User: The site features an aspartate in a loop of the target, a pyridoxamine 5'-phosphate oxidase family protein from Nocardia. The binder is a nanobody.

Target sequence: MAGSEETPASGAGTRLTVGIERAEALRLLAAAPFGRIVFTHDALPAVRPVNHVIGADGSIVFCTRLSAGLVPASGRSVIVAYQADDIDPVRRTGWSVLAIGPAHTIAAGELAAEYARRLGTWDDPAGAVLGMEPTLVSGTRMIEEAAV

Starting nanobody: QVQLVESGGGLVQAGGSLRLSCAASGRTVDIPITGWFRQAPGKEREIVGAIRNIIGRTYYADSVRGRVTISRDYAQNTVYLQMNSLKPEDTAVYYCAATTPFLGLDDLPEEDFDYWGQGTQVTVSS

Predicted complex (target, then binder):
Amino acid sequence: MAGSEETPASGAGTRLTVGIERAEALRLLAAAPFGRIVFTHDALPAVRPVNHVIGADGSIVFCTRLSAGLVPASGRSVIVAYQADDIDPVRRTGWSVLAIGPAHTIAAGELAAEYARRLGTWDDPAGAVLGMEPTLVSGTRMIEEAAV
Amino acid sequence: QVQLVESGGGLVQAGGSLRLSCAASGRTVDIPITGWFRQAPGKEREIVGAIRNIIGRTYYADSVRGRVTISRDYAQNTVYLQMNSLKPEDTAVYYCAATTPFLGLDDLPEEDFDYWGQGTQVTVSS
């Protein structure tokens, strides 16, 4: 983790927060079991937990309901954020990754059907499959300092 | 395996337009990038442009920038090359190609493309 800065310790058991490079952040997100899509609905922020998979071209692919106010008109995209984490609530260590970029609907067909199957949503007729480009990626890791 | 079939080639007058299609079949869900290449008589094959198959971001070679558009029809599993303002120097065999590993859109050398169509002839007359 080159270039990270540590918060000064105030006592035993200090937690360090360090940045994660783009490639590692995307690898962690890819391995995560699910994430949270962050979007604008009626001029207000909204957050939905969703399952995701990584598409062959590095896209983040997820499913959402057609009625959720996220699905853009055919042929258009909408800027969203996608967040995943794996935080141990007892040790308070782990990581958090945020990706920001355009998302668009994958129209019904073989590609959409295969991703719906991989997402476990193939039997939800109200679902839409979206693909997102992770244009901006940031991540942080919270680590426990080693015992002396 | 993946099979790619180009169509839409033909004879067109200078200044005209032509739309090429690349229909894909087989295990296409795992294909990250589809590209268009062309080879003029006596010349080396060169990239025209490419598209990330899910995201839809495109790349265009400088020689055709502003005159071509690559798009994808997800329902028909087809990638299009729309060519406008055609010139006699655009005369070539046009190939659709696909790569298995994700390489991004920077530096797309033809040797990294694993699957190739048969090619379709485009002839631009004066």
């Amino acid at each position: 983790m080159a270039g990270s800065e540590e918060t000064p310790a105030s006592g035993a058991g200090t937690r360090l927060t360090v940045g994660i490079e783009r490639a590692e952040a995307l690898r962690l997100l890819a391995a995560a079991p699910f994430g949270r899509i962050v979007f604008t609905h009626d001029a207000l922020p909204a957050v939905r937990p969703v399952n995701h998979v990584i598409g062959a071209d590095g896209s983040i692919v997820f499913c959402t309901r057609l009625s959720a106010g996220l699905v853009p008109a055919s042929g258009r995209s909408v800027i969203v954020a996608y967040q995943a984490d794996d935080i141990d609530p007892v040790r308070r260590t782990g990581w958090s990754v945020l990706a920001i970029g355009p998302a668009h609907t994958i129209a019904a067909g073989e590609l959409a059907a295969e991703y719906a199957r991989r997402l476990g949503t193939w039997d939800d007729p109200a679902g839409a499959v979206l693909g997102m480009e992770p244009t901006l990626v940031s991540g942080t890791r919270m680590i426990e300092e080693a015992a002396v | 395996q993946v099979q790619l079939v180009e169509s839409g080639g033909g004879l067109v007058q200078a200044g005209g337009s032509l739309r090429l299609s690349c229909a894909a079949s087989g295990r296409t869900v795992d294909i990250p990038i589809t590209g268009w290449f062309r080879q003029a008589p006596g010349k080396e094959r060169e990239i025209v442009g490419a598209i990330r198959n899910i995201i839809g971001r495109t790349y265009y070679a400088d020689s055709v920038r502003g005159r071509v558009t690559i798009s994808r029809d997800y329902a028909q599993n087809t990638v299009y090359l729309q060519m406008n303002s055609l010139k006699p120097e655009d005369t070539a065999v046009y190939y659709c190609a696909a790569t298995t590993p994700f390489l991004g859109l920077d530096d797309l050398p033809e040797e990294d493309f694993d699957y190739w169509g048969q090619g379709t002839q485009v002839t631009v007359s004066s």

How do they meet?

Advisor: Nothing here is measured in a lab; structures and outcomes alike are computed. Numbering is sequential along each chain, not by an antibody scheme.

That aspartate, target D57, is surrounded by binder P32 in CDR1, R52, I54 and I55 in CDR2, and F102 in CDR3. Binder R52 and R57 form salt bridges with target E133. Binder V29 and D30 meet the target helix carrying Y115 and R118, and framework Y74 hydrogen-bonds to target H104. Substitutions are always in the binder, made on the template, meaning the best design so far.

User: If P32K, I54T and F102N are made, does binding suffer?

Advisor: Yes, predicted binding suffers badly. All three original side chains pack against target D57, and I54 also reaches target Y115. The variant has no reliable pose, so its contacts are unknown, but polar replacements may remove useful nonpolar packing.

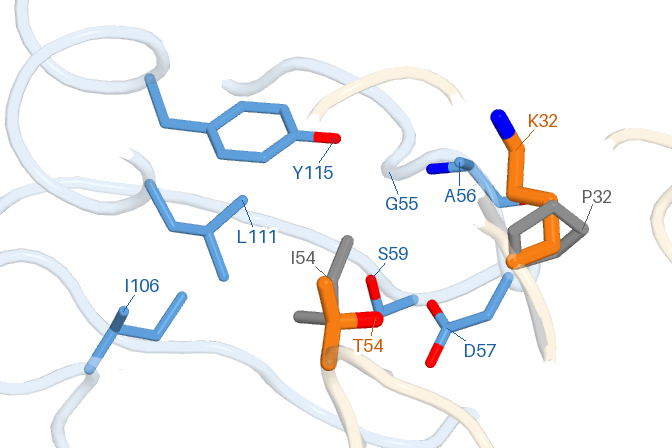
I54T and P32K laid onto the template's pose near target A56, D57 and Y115, with old side chains gray, new ones orange and target residues blue. Throughout, dashed lines are the polar contacts of just the one model drawn; the discussion ignores those that don't recur across predictions.

User: Comment on whether V29W with P32A favours binding.

Advisor: The pair favours predicted binding and becomes the template. W29 keeps valine's packing on target E114 and Y115, though not on L111 or R118, and A32 still fits against target A56 and D57. Binder N53 gains a backbone hydrogen bond to target D57, while binder D30 loses its salt bridge. The broad tryptophan ring may suit the helix surface, but neither substitution is isolated.

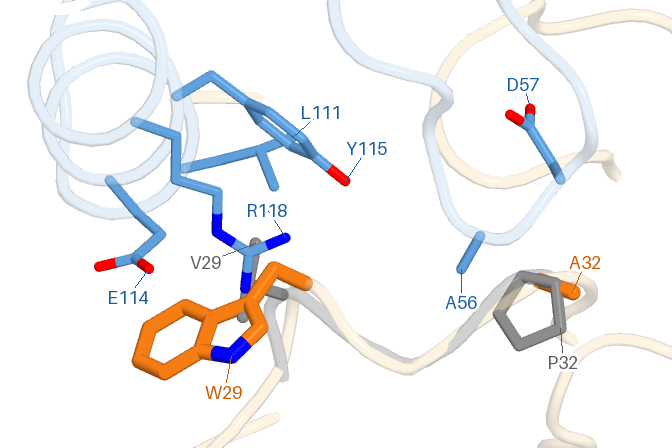
V29W and P32A beside target A56, D57, E114 and Y115.

User: Should the D30N, N53L, I54L variant bind worse than the template?

Advisor: Yes, far worse in the prediction. Position 30 stays marginal, and L54 touches more target residues than isoleucine, adding D57 and L111. However, L53 loses the backbone hydrogen bond to target D57, which may outweigh that packing.

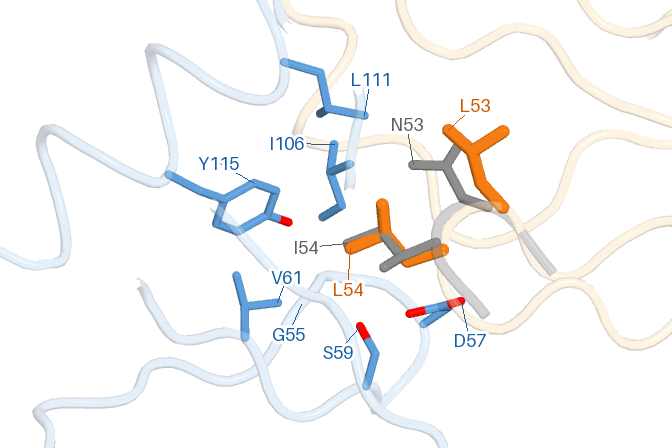
I54L and N53L near target D57, S59, L111 and Y115.

User: Could R52Y, N53Q and P101L weaken the interaction?

Advisor: Yes, they likely weaken it greatly, and no convincing pose emerges. In the template, R52 and N53 hydrogen-bond to target D57, and P101 rests on target A56. Tyrosine cannot reproduce the salt bridge from R52 to target E133, one possible cause.

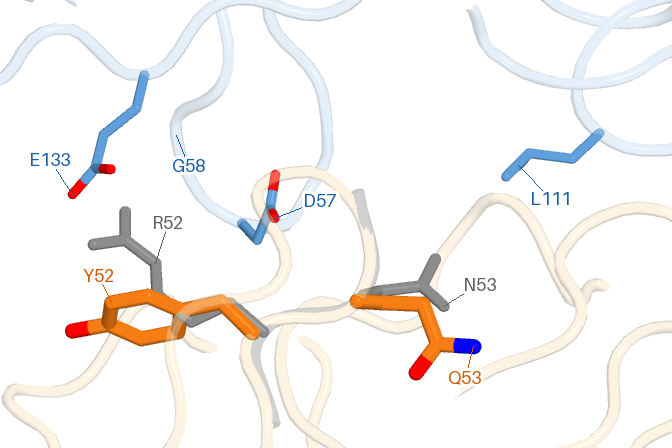
R52Y and N53Q laid onto the template's pose near target D57 and E133.

User: Does the N53T, I55R variant bind the target more tightly?

Advisor: No; predicted binding is much weaker, with no dependable placement. Both original residues make backbone hydrogen bonds to target D57, and I55 lies against target S59 and E133. Arginine might seem to suit these acidic neighbours, but could be too long for the space.

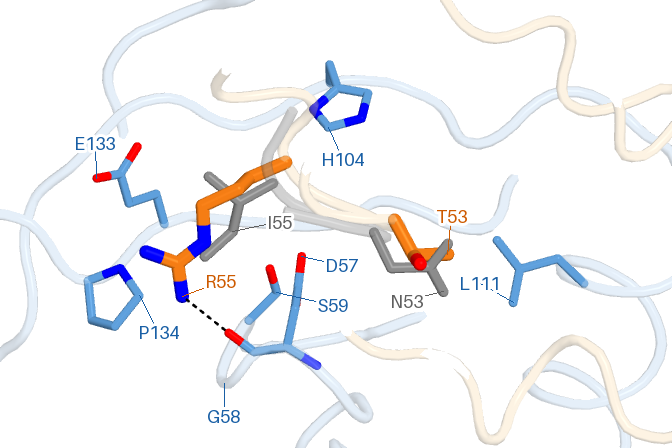
I55R and N53T near target D57, S59 and E133.

User: Does the A32M, R52S, I55Y variant hold on more tightly?

Advisor: Seemingly not; its modelled grip loosens drastically and its pose is uncertain. All three positions border target D57. Methionine and tyrosine may crowd that loop, while serine gives up the charge pairing with target E133.

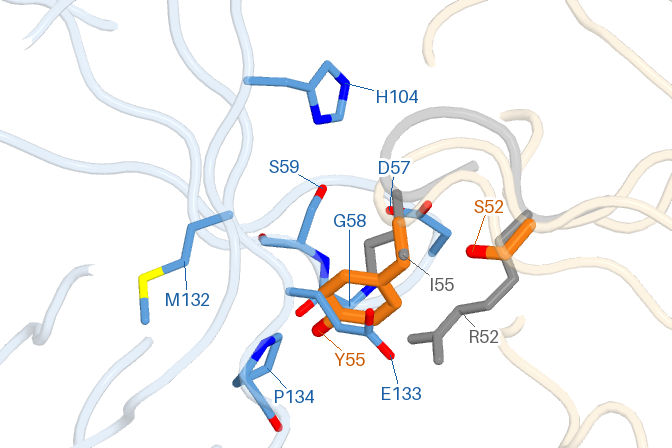
I55Y and R52S laid onto the template's pose near target D57, S59 and E133.

User: If I31V, R52K and G104D are made, does binding suffer?

Advisor: No, predicted binding actually improves, and this becomes the template. V31 only grazes target A56, as isoleucine does, and position 104 makes no lasting contact either way. K52 still packs on target D57 but lacks arginine's hydrogen bond and salt bridge. The contacts do not explain the gain.

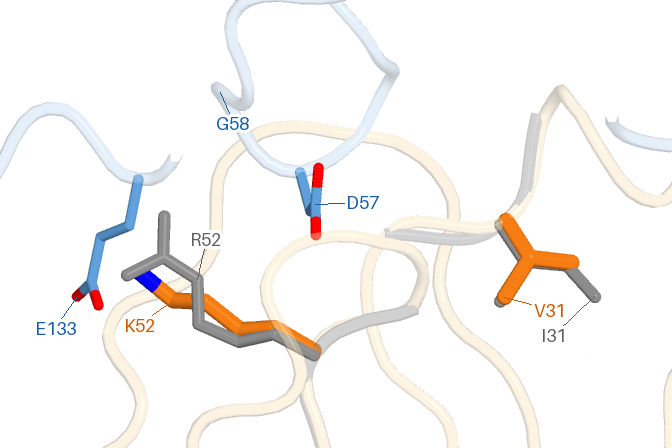
R52K and I31V near target D57, G58 and E133.

User: Do T28S, I54V and F102V favour or disfavour binding?

Advisor: Neither, by the prediction, so the template stays. Position 28 remains peripheral. V54 keeps the backbone hydrogen bonds to target D57 and H104 and most of the packing, though it no longer reaches target V61. V102 settles against target D57, while binder W29 loses target Y115. Valine, branched and nonpolar like isoleucine, appears tolerated at 54.

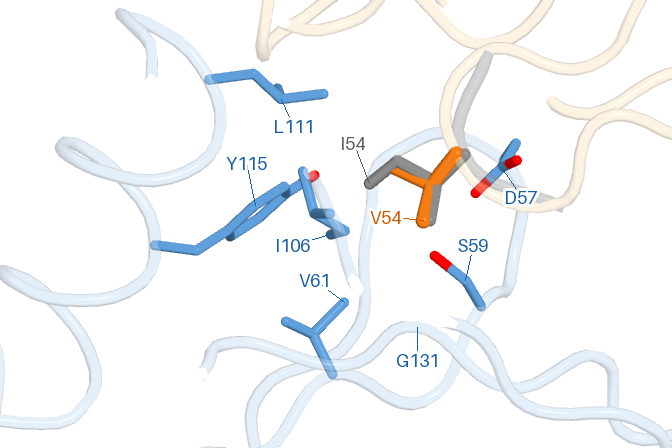
I54V among target D57, S59, V61, I106 and Y115.

User: Should the I54N, R57H, P101M variant bind worse than the template?

Advisor: Yes, it is expected to bind far worse, and no clear pose forms. P101 has no stable contact to lose. Asparagine puts a polar amide where I54 meets target V61, I106 and Y115, and mostly neutral histidine is a poor stand-in for the salt bridge from binder R57 to target E133.

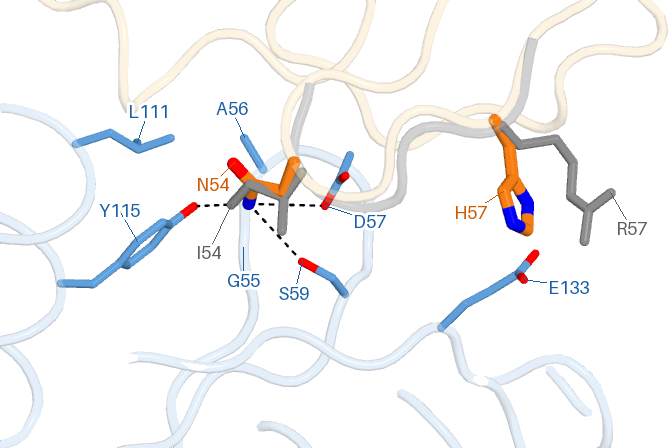
I54N and R57H near target D57, S59, Y115 and E133.

User: Could T28Y, N53G and I54T weaken the interaction?

Advisor: Yes, the prediction is much weaker, despite new hydrogen bonds from Y28 to target E110 and from T54 to target D57 and Y115. G53 loses its backbone bond to target D57, T54 loses target H104 and V61, and binder W29 loses target Y115. The new polar contacts apparently cannot replace the original fit.

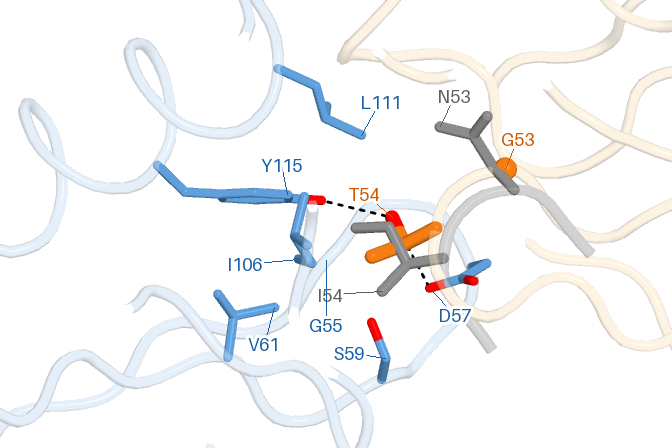
I54T and N53G near target D57, V61, I106 and Y115.

User: Does the G26L, D30G, V31P variant bind more tightly?

Advisor: No; computed binding is far weaker, without a trustworthy pose. These CDR1 residues only brush the target, so their contacts explain little. Changing glycines and adding proline alters backbone freedom, which may reshape the loop carrying binder W29.

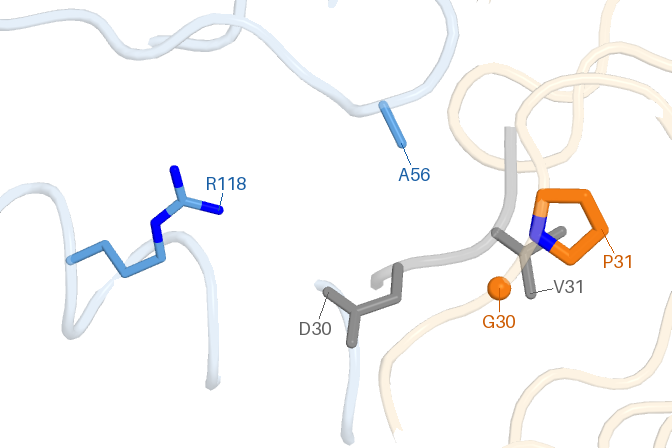
D30G and V31P near target A56 and R118.

User: Does the I55A, R57S variant hold on more tightly?

Advisor: Seemingly not; its predicted grip stays similar, and the template is unchanged. A55 packs less but keeps its backbone hydrogen bond to target D57. S57 hydrogen-bonds to target E133 in place of arginine's salt bridge, and binder K52 picks up a salt bridge there, perhaps compensating.

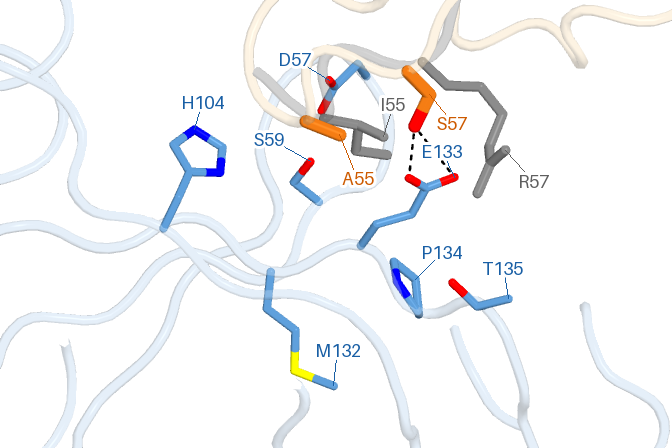
I55A and R57S near target D57, S59 and E133.

User: If W29F, K52G and N53T are made, does binding suffer?

Advisor: Yes, severely in the prediction. F29 still lies on the target helix but lacks the backbone hydrogen bond to target Y115. T53 keeps its bond to target D57, whereas G52 hardly reaches that residue. Losing lysine's packing and charge beside the acidic loop may contribute.

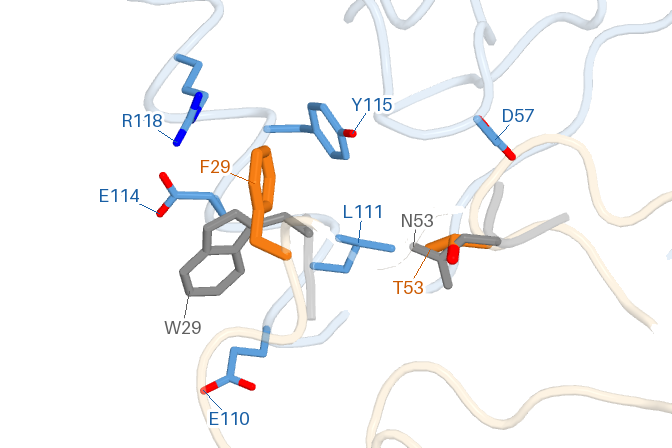
W29F and N53T near target D57, E114, Y115 and R118.

User: Comment on whether W29Y with N53D favours binding.

Advisor: The pair disfavours predicted binding. Y29 gains a hydrogen bond to target R118 but leaves target E110 and Y115. D53 keeps the backbone bond to target D57, yet brings a negative charge near it, so repulsion is plausible.

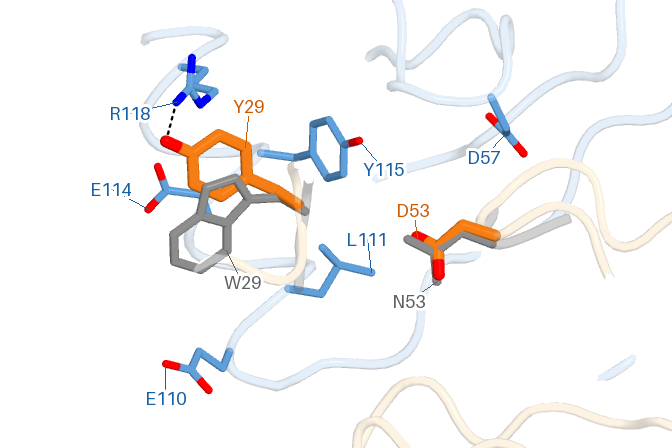
W29Y and N53D near target D57, E114, Y115 and R118.

User: Should the D30E, N53G, I55V variant bind worse than the template?

Advisor: Yes, it is predicted to bind worse. E30 remains marginal, V55 shifts its packing toward target G131 and M132, and binder K52 gains a salt bridge to target E133. But G53 again loses its bond to target D57, and binder A32 leaves target A56 and D57, suggesting a looser hold on that loop.

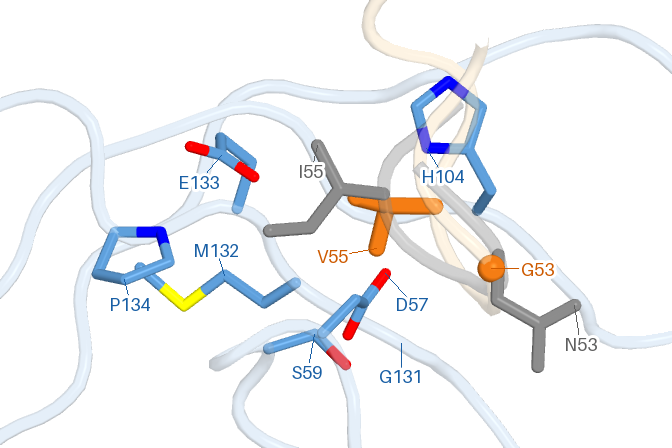
I55V and N53G near target D57, G131, M132 and E133.

User: Could I55A, P101K and F102M weaken the interaction?

Advisor: Unlikely; they are predicted to strengthen it, and this becomes the template. A55 packs less than isoleucine but adds a backbone hydrogen bond to target S59. M102 lies against target D57 and G58, where phenylalanine only skims A56, and position 101 still makes no steady contact. Binder K52 pairs with target E133, while binder W29 loses its packing on target Y115. I55A also appears in a neutral variant, so it cannot take the credit alone.

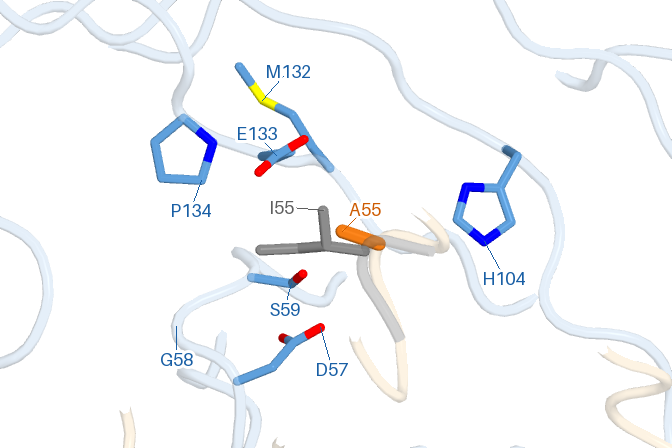
I55A near target D57, G58, S59 and E133.

User: Which design is best overall?

Advisor: That last variant, carrying V29W, I31V, P32A, R52K, I55A, P101K, F102M and G104D. It is predicted to bind far better than the start, with a confidently modelled interface.

Final sequence: QVQLVESGGGLVQAGGSLRLSCAASGRTWDVAITGWFRQAPGKEREIVGAIKNIAGRTYYADSVRGRVTISRDYAQNTVYLQMNSLKPEDTAVYYCAATTKMLDLDDLPEEDFDYWGQGTQVTVSS

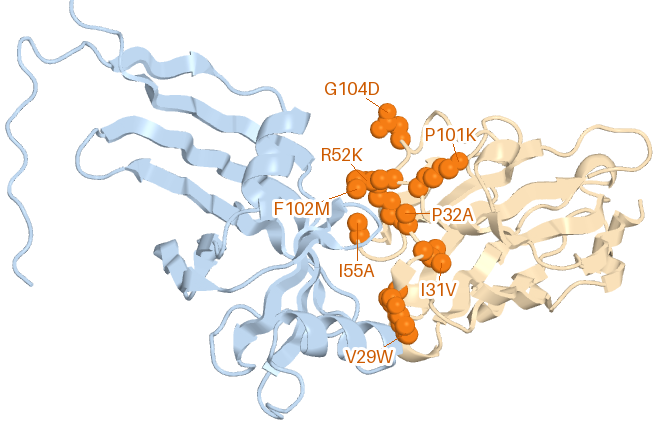
The final complex, target pale blue and binder pale orange, with side chains that differ from the start as orange spheres.

User: What does this target want from a binder?

Advisor: The predictions favour enclosing target D57, with backbone hydrogen bonds from binder positions 54 and 55 and packing from A32, K52 and M102. Position 54 suits isoleucine or valine, facing target S59 and Y115. Small side chains fit at 32 and 55. Positive residues at binder 52 and 57 complement target E133, although serine at 57 appears tolerated. Binder W29 rests on target E114, and framework Y74 and N77 hydrogen-bond to target H104 and E110.

Since substitutions always come in groups, individual causes remain inferences. With that caveat, the predictions favour keeping binder N53, as every variant replacing it fares worse. They also favour avoiding polar residues at 54, long or bulky ones at 32 and 55, an uncharged residue at 52, and glycine or proline swaps at 26, 30 and 31.